# Designing a minibinder for an archaeal sulfur carrier

How does a small helical protein hold on to a surface where greasy side chains lie next to polar groups and exposed backbone? Covering the greasy parts releases water, but any polar group buried along the way needs a new partner. That is the problem posed by our target, the sulfur carrier subunit of an archaeal molybdopterin synthase.

Here is the target: MYDESSIAVHVLTFGPLAETLGWKTQTTSITQPATVGKLIQQLNLTNWEKEQLLFAVNGVQSTTKTELKNGDEVALLPPVSGG

And here is our starting binder, 94 residues long: SVTLNYMKAKTRMFISTAKEYLRVGMGLEFMINQVRKAVEKEYKEYVKRIGGKVKEGELKQVMKDANEILEENRAEMERIAEEGEARAAARANQ

Computed backbone of the complex, before any changes:
């Protein structure tokens, strides 16, 4: 296994993002250094980022630069207007 | 009017979404502002879709109605935000 520095995070999705992806929760492996931005890239959600995707980590409002740790809960929240 | 009733319904939908986001840690004042932005954006898109133009007076009434609906929901939104903060604090202690 090449990925000795991987962590697992719990990703929550909402609204049209969840509808497009087909899931509301998923455990995702991500290699360190891990940030919200790296997670977005790995999930192929850069188009949603252009739609002003919002983020929370462990119940705290966050940005793409927020660092992630093993077991973190990451909420990916499309814009209120239905983005 | 049809437009004002449509926008009130959309405002309530945006507030419902905001409450979901408050539960997972988004800030109260931030989400109130996001609802206001969504209402203004939706009005402009809606009038374009029906072949109309933005009317300053109608937009003012749309935003006035949205602020009234937000005020009706403020206590609940505050409670939900406080519950989300409590959940985050509990998680941080583990």
């Amino acid at each position: 296994m090449y990925d000795e520095s991987s962590i697992a995070v719990h990703v929550l999705t909402f609204g049209p993002l969840a509808e497009t992806l087909g899931w509301k929760t998923q455990t995702t492996s991500i290699t360190q250094p891990a940030t919200v931005g790296k997670l977005i890239q790995q999930l192929n959600l850069t188009n949603w980022e252009k739609e002003q995707l919002l983020f929370a980590v462990n119940g705290v409002q966050s940005t793409t630069k927020t660092e992630l740790k093993n077991g973190d809960e990451v909420a990916l929240l499309p814009p209120v207007s239905g983005g | 009017s049809v437009t004002l009733n449509y926008m009130k319904a959309k405002t309530r939908m945006f507030i419902s979404t905001a409450k979901e986001y408050l539960r997972v840690g988004m800030g109260l004042e931030f989400m109130i502002n996001q609802v206001r932005k969504a209402v203004e954006k939706e009005y402009k898109e809606y009038v374009k879709r029906i072949g109309g133009k933005v009317k300053e007076g109608e937009l003012k009434q749309v935003m006035k109605d949205a602020n009234e609906i937000l005020e009706e929901n403020r206590a609940e939104m505050e409670r939900i935000a406080e519950e989300g903060e409590a959940r985050a604090a509990a998680r941080a202690n583990q």

All the structures are computed, and every effect I describe rests on a prediction about the interface rather than a measurement. Each round mutates the best design so far, which I'll call the parent sequence.

## The third helix and the target's Asn58

We begin with arginine 91 to lysine: predicted binding holds about steady versus the parent sequence. The arginine hydrogen-bonds to the target's Asn58 and the backbone of its Gly71, while lysine only rests against Asn58. Those bonds apparently add little, and the parent stays.

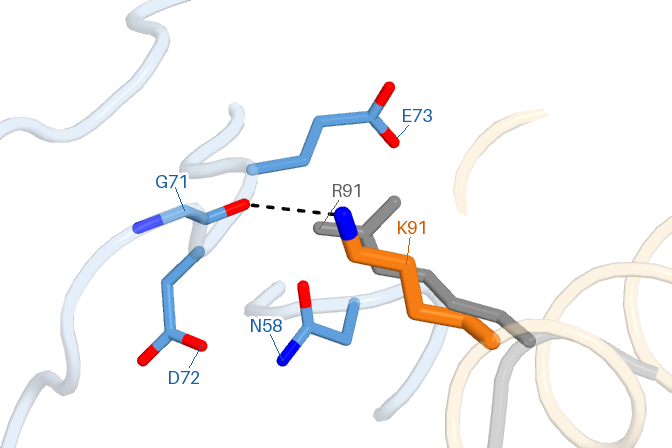
Arginine 91 to lysine near the target's Asn58 and Gly71, with the old side chain gray, the new one orange and target residues blue. Only one of the repeated predictions is pictured each time, with dashes for its possible hydrogen bonds; only those that persist from model to model count as bonds in the text.

## The first helix and the strand surface

What glutamate 20 to phenylalanine and tyrosine 21 to glutamine do, basically, is reduce predicted binding drastically. In the parent, Glu20 just grazes the target's Phe14. Tyr21, though, lies against the target's Phe14, Leu54, Leu77, Pro78 and Val80, and hydrogen-bonds to the Pro78 backbone. The mutant cannot be placed reliably, so we can only suspect the missing ring.

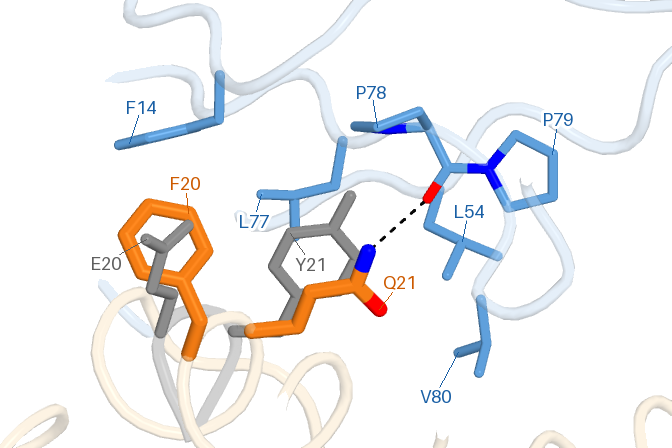
Glutamate 20 to phenylalanine and tyrosine 21 to glutamine, by the target's Phe14, Leu77 and Pro78.

Following tyrosine 21 to valine, the target is expected to be bound far worse than by the parent. Again there is no trustworthy arrangement, and this time position 21 alone is responsible. Valine is hydrophobic, but presumably too short to span the patch, and it has no hydroxyl to offer.

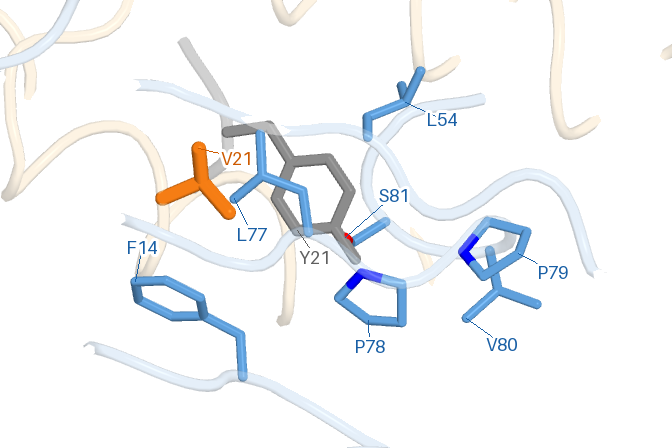
Tyrosine 21 to valine, by the target's Leu54, Leu77, Pro78 and Val80.

## The loop and the edges of the interface

On the matter of glycine 27 to glutamate, predicted binding improves. This loop position keeps its backbone hydrogen bond to the target's Gln61 and gains a side chain that leans on the same residue, though Tyr21 slips off the target's Phe14. Added contact and a less flexible loop are both plausible reasons. Glu27 joins the parent sequence.

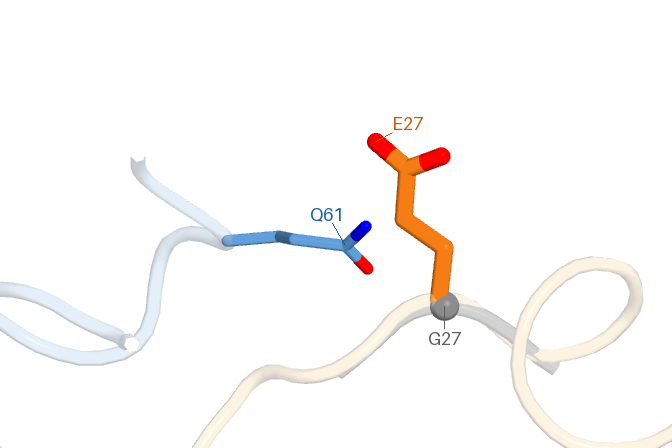
Glycine 27 to glutamate, beside the target's Gln61.

Next the binder is changed by arginine 36 to lysine and arginine 91 to lysine. What follows for predicted binding is essentially no net effect. Position 36 makes no lasting target contact either way, and Lys91 gives up the arginine's hydrogen bonds and only brushes the target's Asn58. We keep the parent.

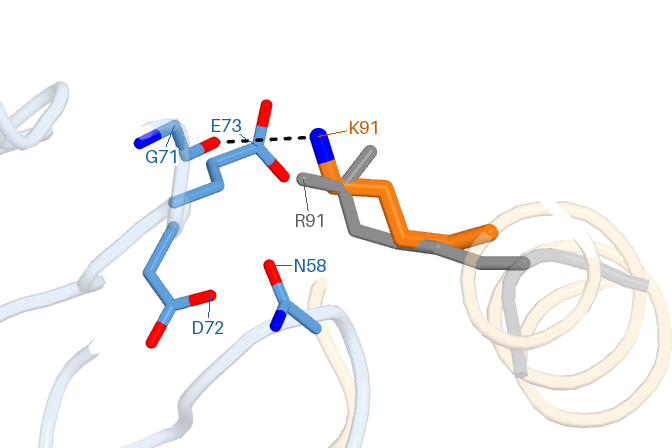
Arginine 91 to lysine, near the target's Asn58, Gly71 and Glu73.

Predicted affinity following methionine 26 to glutamine turns out much lower. Glutamine touches the same target residues as methionine, Leu54, Gln61 and Leu77, and even adds a hydrogen bond to the Phe55 backbone. The likely cost is stripping water from an amide to seat it between leucines, which the new bond may not repay.

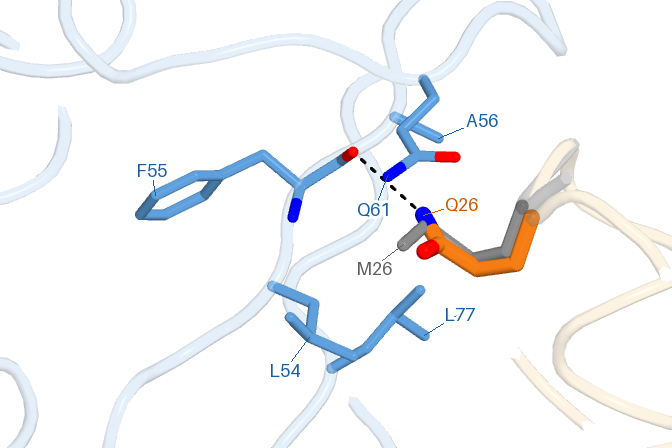
Methionine 26 to glutamine, among the target's Leu54, Phe55, Gln61 and Leu77.

Now methionine 26 to serine with phenylalanine 30 to histidine: modelled binding deteriorates sharply versus the parent. Both original side chains cover the target's Leu54 and Gln61, and the mutant finds no convincing placement. Losing nonpolar cover fits the previous round, but we cannot divide the blame.

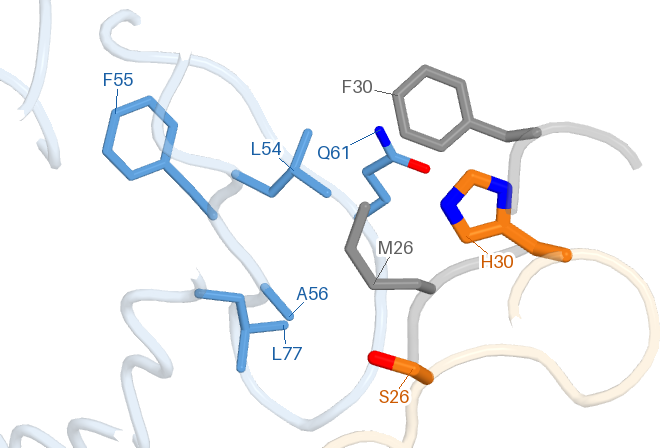
Methionine 26 to serine and phenylalanine 30 to histidine, by the target's Leu54, Gln61 and Leu77.

## Around the target's Val80, and farther out

What threonine 17 to alanine and glycine 84 to threonine do is leave predicted binding about as it was. Alanine retains only a trace of threonine's contact with the target's Val80, and position 84 still just skims its Gly59. Tyr21 replaces Glu20 against the target's Phe14. Neither mutation is retained.

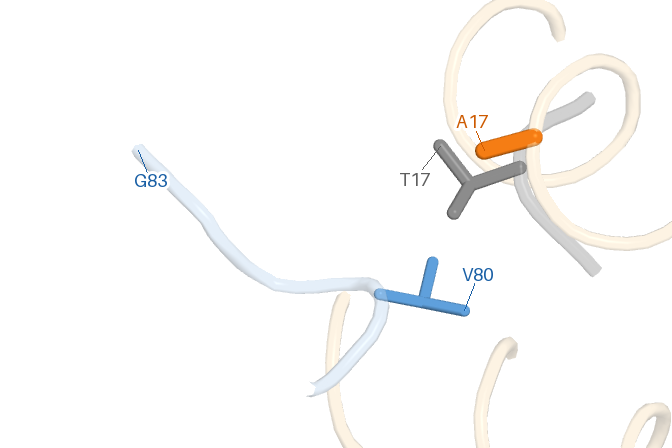
Threonine 17 to alanine, near the target's Val80.

After glutamate 20 to aspartate and alanine 38 to tyrosine, the target is predicted to be bound much more weakly. The shorter Asp20 loses the target's Phe14, which Tyr21 regains. Tyr38 keeps alanine's contacts with the target's Val80 and Ser81, reaches Pro79 and hydrogen-bonds to Gln52. Those additions don't explain a loss; crowding by the ring is possible, as is aspartate's poorer fit in a helix.

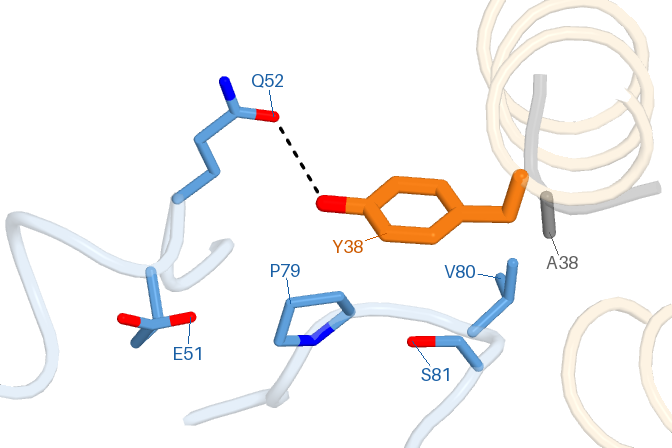
Alanine 38 to tyrosine, by the target's Gln52, Pro79, Val80 and Ser81.

As for glycine 57 to lysine, computed binding is essentially unaffected. Tyr21 picks up the target's Phe14, but this third-helix position stays clear of the target with either residue. The parent stands.

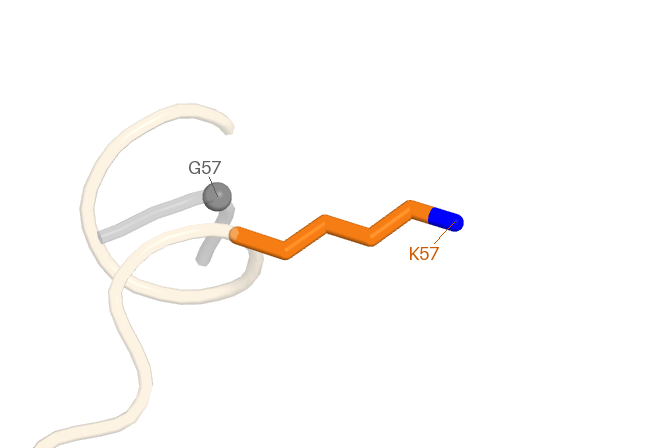
Glycine 57 to lysine, with no target residue near enough to draw.

## The loop and its flanking helices

The binder is now changed by glycine 25 to leucine and glutamate 27 to histidine. The predicted result is little net change. Position 25 trades its backbone hydrogen bond with the target's Gln61 for packing against Ala56, Gln61 and Leu77, while His27 lets go of the target. Met26 moves from the target's Leu54 and Gln61 to bond with the Gly59 backbone, and Tyr21 exchanges Leu54 for Phe14. Gains and losses may cancel, and we keep the parent.

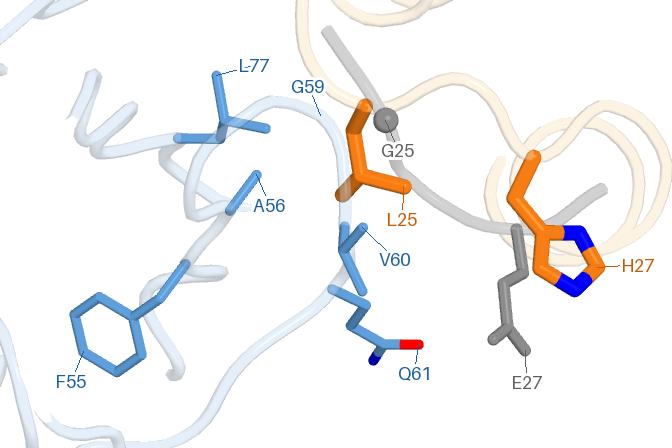
Glycine 25 to leucine and glutamate 27 to histidine, by the target's Ala56, Gly59, Gln61 and Leu77.

Expected affinity following glutamate 20 to arginine and tyrosine 21 to arginine turns out far lower. No dependable complex emerges. A charge in place of the ring probably suits the target's Leu54, Leu77 and Val80 poorly, though position 20 may contribute too.

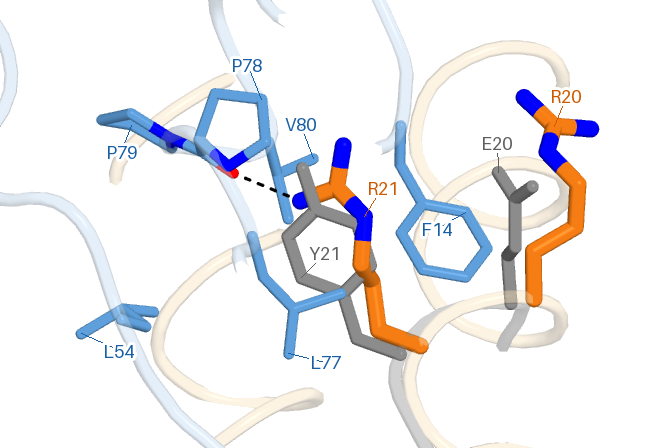
Glutamate 20 to arginine and tyrosine 21 to arginine, by the target's Phe14, Leu54, Leu77 and Val80.

Then arginine 12 to glutamine with glycine 84 to alanine: predicted binding improves over the parent. Contacts don't explain this, since neither new residue steadily touches the target, and Gly84 only skimmed its Gly59. Alanine may steady the third helix, but neither mutation is tested alone. Both enter the parent sequence.

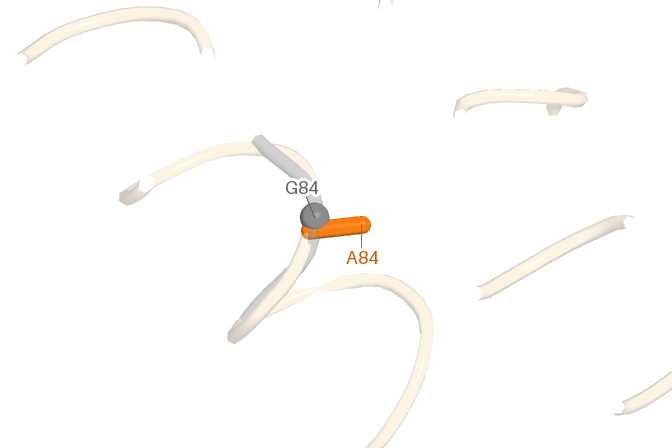
Glycine 84 to alanine, with no target residue close enough to show.

What valine 24 to isoleucine and arginine 91 to histidine do is leave modelled binding roughly unchanged. Isoleucine keeps valine's contacts with the target's Phe14 and Leu77 but loses Ala75, and Glu20 leaves that Phe14. In this parent, Arg91 bonds to the target's Asn58 backbone and forms a salt bridge with Glu73; histidine does neither. Those polar links again seem dispensable, and the parent stays.

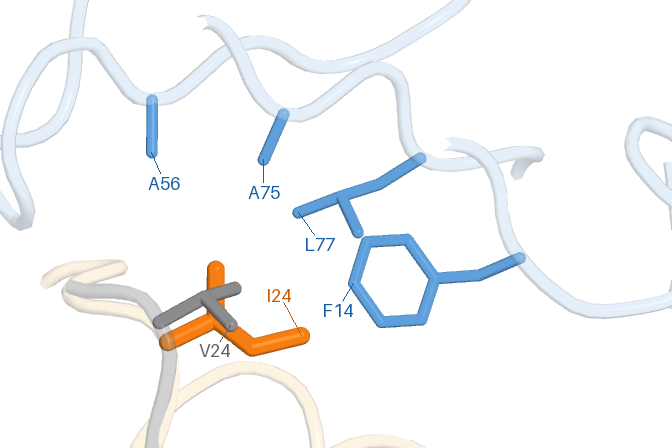
Valine 24 to isoleucine, by the target's Phe14, Ala75 and Leu77.

Following glycine 25 to methionine and glutamine 34 to tyrosine, we expect the target to be bound far worse. Met25 swaps glycine's backbone bond for packing on the target's Ala56, Gln61 and Leu77. Where Gln34 merely brushed the target's Val80, tyrosine bonds to its backbone and also reaches Leu54. The binder shifts, gaining peripheral contacts while Tyr21 and Met26 lose the target's Leu54. Leucine at 25 accompanied similar losses without a penalty, so Tyr34 is a suspect, though an unproven one.

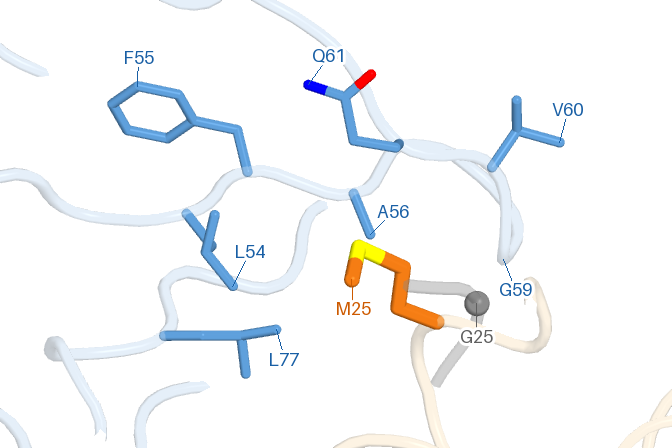
Glycine 25 to methionine, by the target's Leu54, Ala56, Gln61 and Leu77.

With glutamine 34 to serine, predicted binding is about the same. Either residue only grazes the target's Val80, so glutamine's length appears unnecessary. The parent is unchanged.

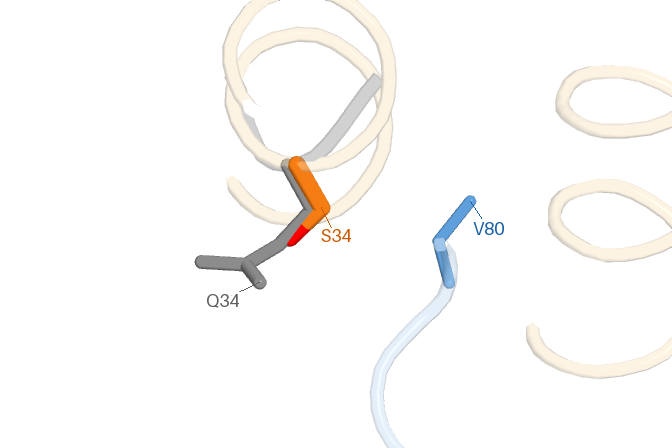
Glutamine 34 to serine, near the target's Val80.

The binder is changed by glutamate 20 to lysine and tyrosine 21 to phenylalanine. What follows is a clear impairment of predicted binding. The new ring still covers the target's Leu54, Leu77, Pro78 and Val80, but the hydrogen bond to Pro78 is gone, and neither position touches the target's Phe14. The loss is milder than with the other replacements of Tyr21, suggesting that the ring does much of the work. The hydroxyl may help too, but Lys20 confounds that reading.

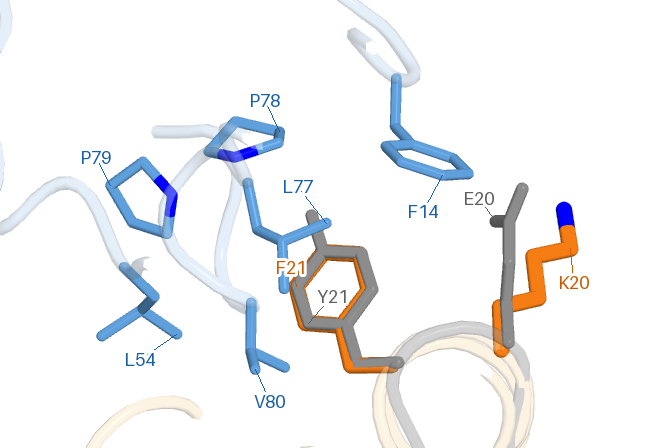
Glutamate 20 to lysine and tyrosine 21 to phenylalanine, by the target's Phe14, Leu77 and Pro78.

## The whole interface

The best design carries glycine 27 to glutamate, arginine 12 to glutamine and glycine 84 to alanine. Its interface is confidently modelled, and it is predicted to bind far better than the starting design.

Here is its sequence: SVTLNYMKAKTQMFISTAKEYLRVGMELEFMINQVRKAVEKEYKEYVKRIGGKVKEGELKQVMKDANEILEENRAEMERIAEEAEARAAARANQ

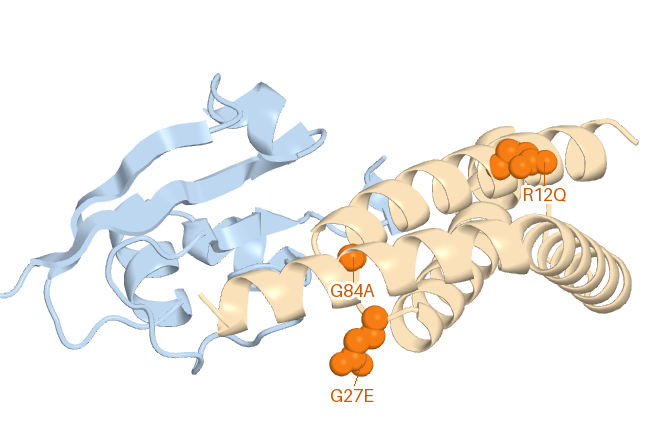
The final complex, with the target pale blue, the binder pale orange and side chains that differ from the start as orange spheres.

So what does this target want? The predictions favor nonpolar cover over its Leu54, Leu77 and Val80, chiefly from a tyrosine at binder position 21, which also bonds to the target's Pro78 backbone, and a methionine at 26. The binder's Phe14, Val24, Phe30 and Ala38 complete that surface, though none is tested alone. Glutamate is favored over glycine at 27, against the target's Gln61, and Gln12 with Ala84 is favored as a pair. Positions 57 and 91 appear tolerant.

The predictions argue against small or strongly polar replacements for Tyr21 and polar ones for Met26, and they suggest caution with bulky rings at 34 and 38. On this surface, an extra hydrogen bond is no guarantee of better predicted binding.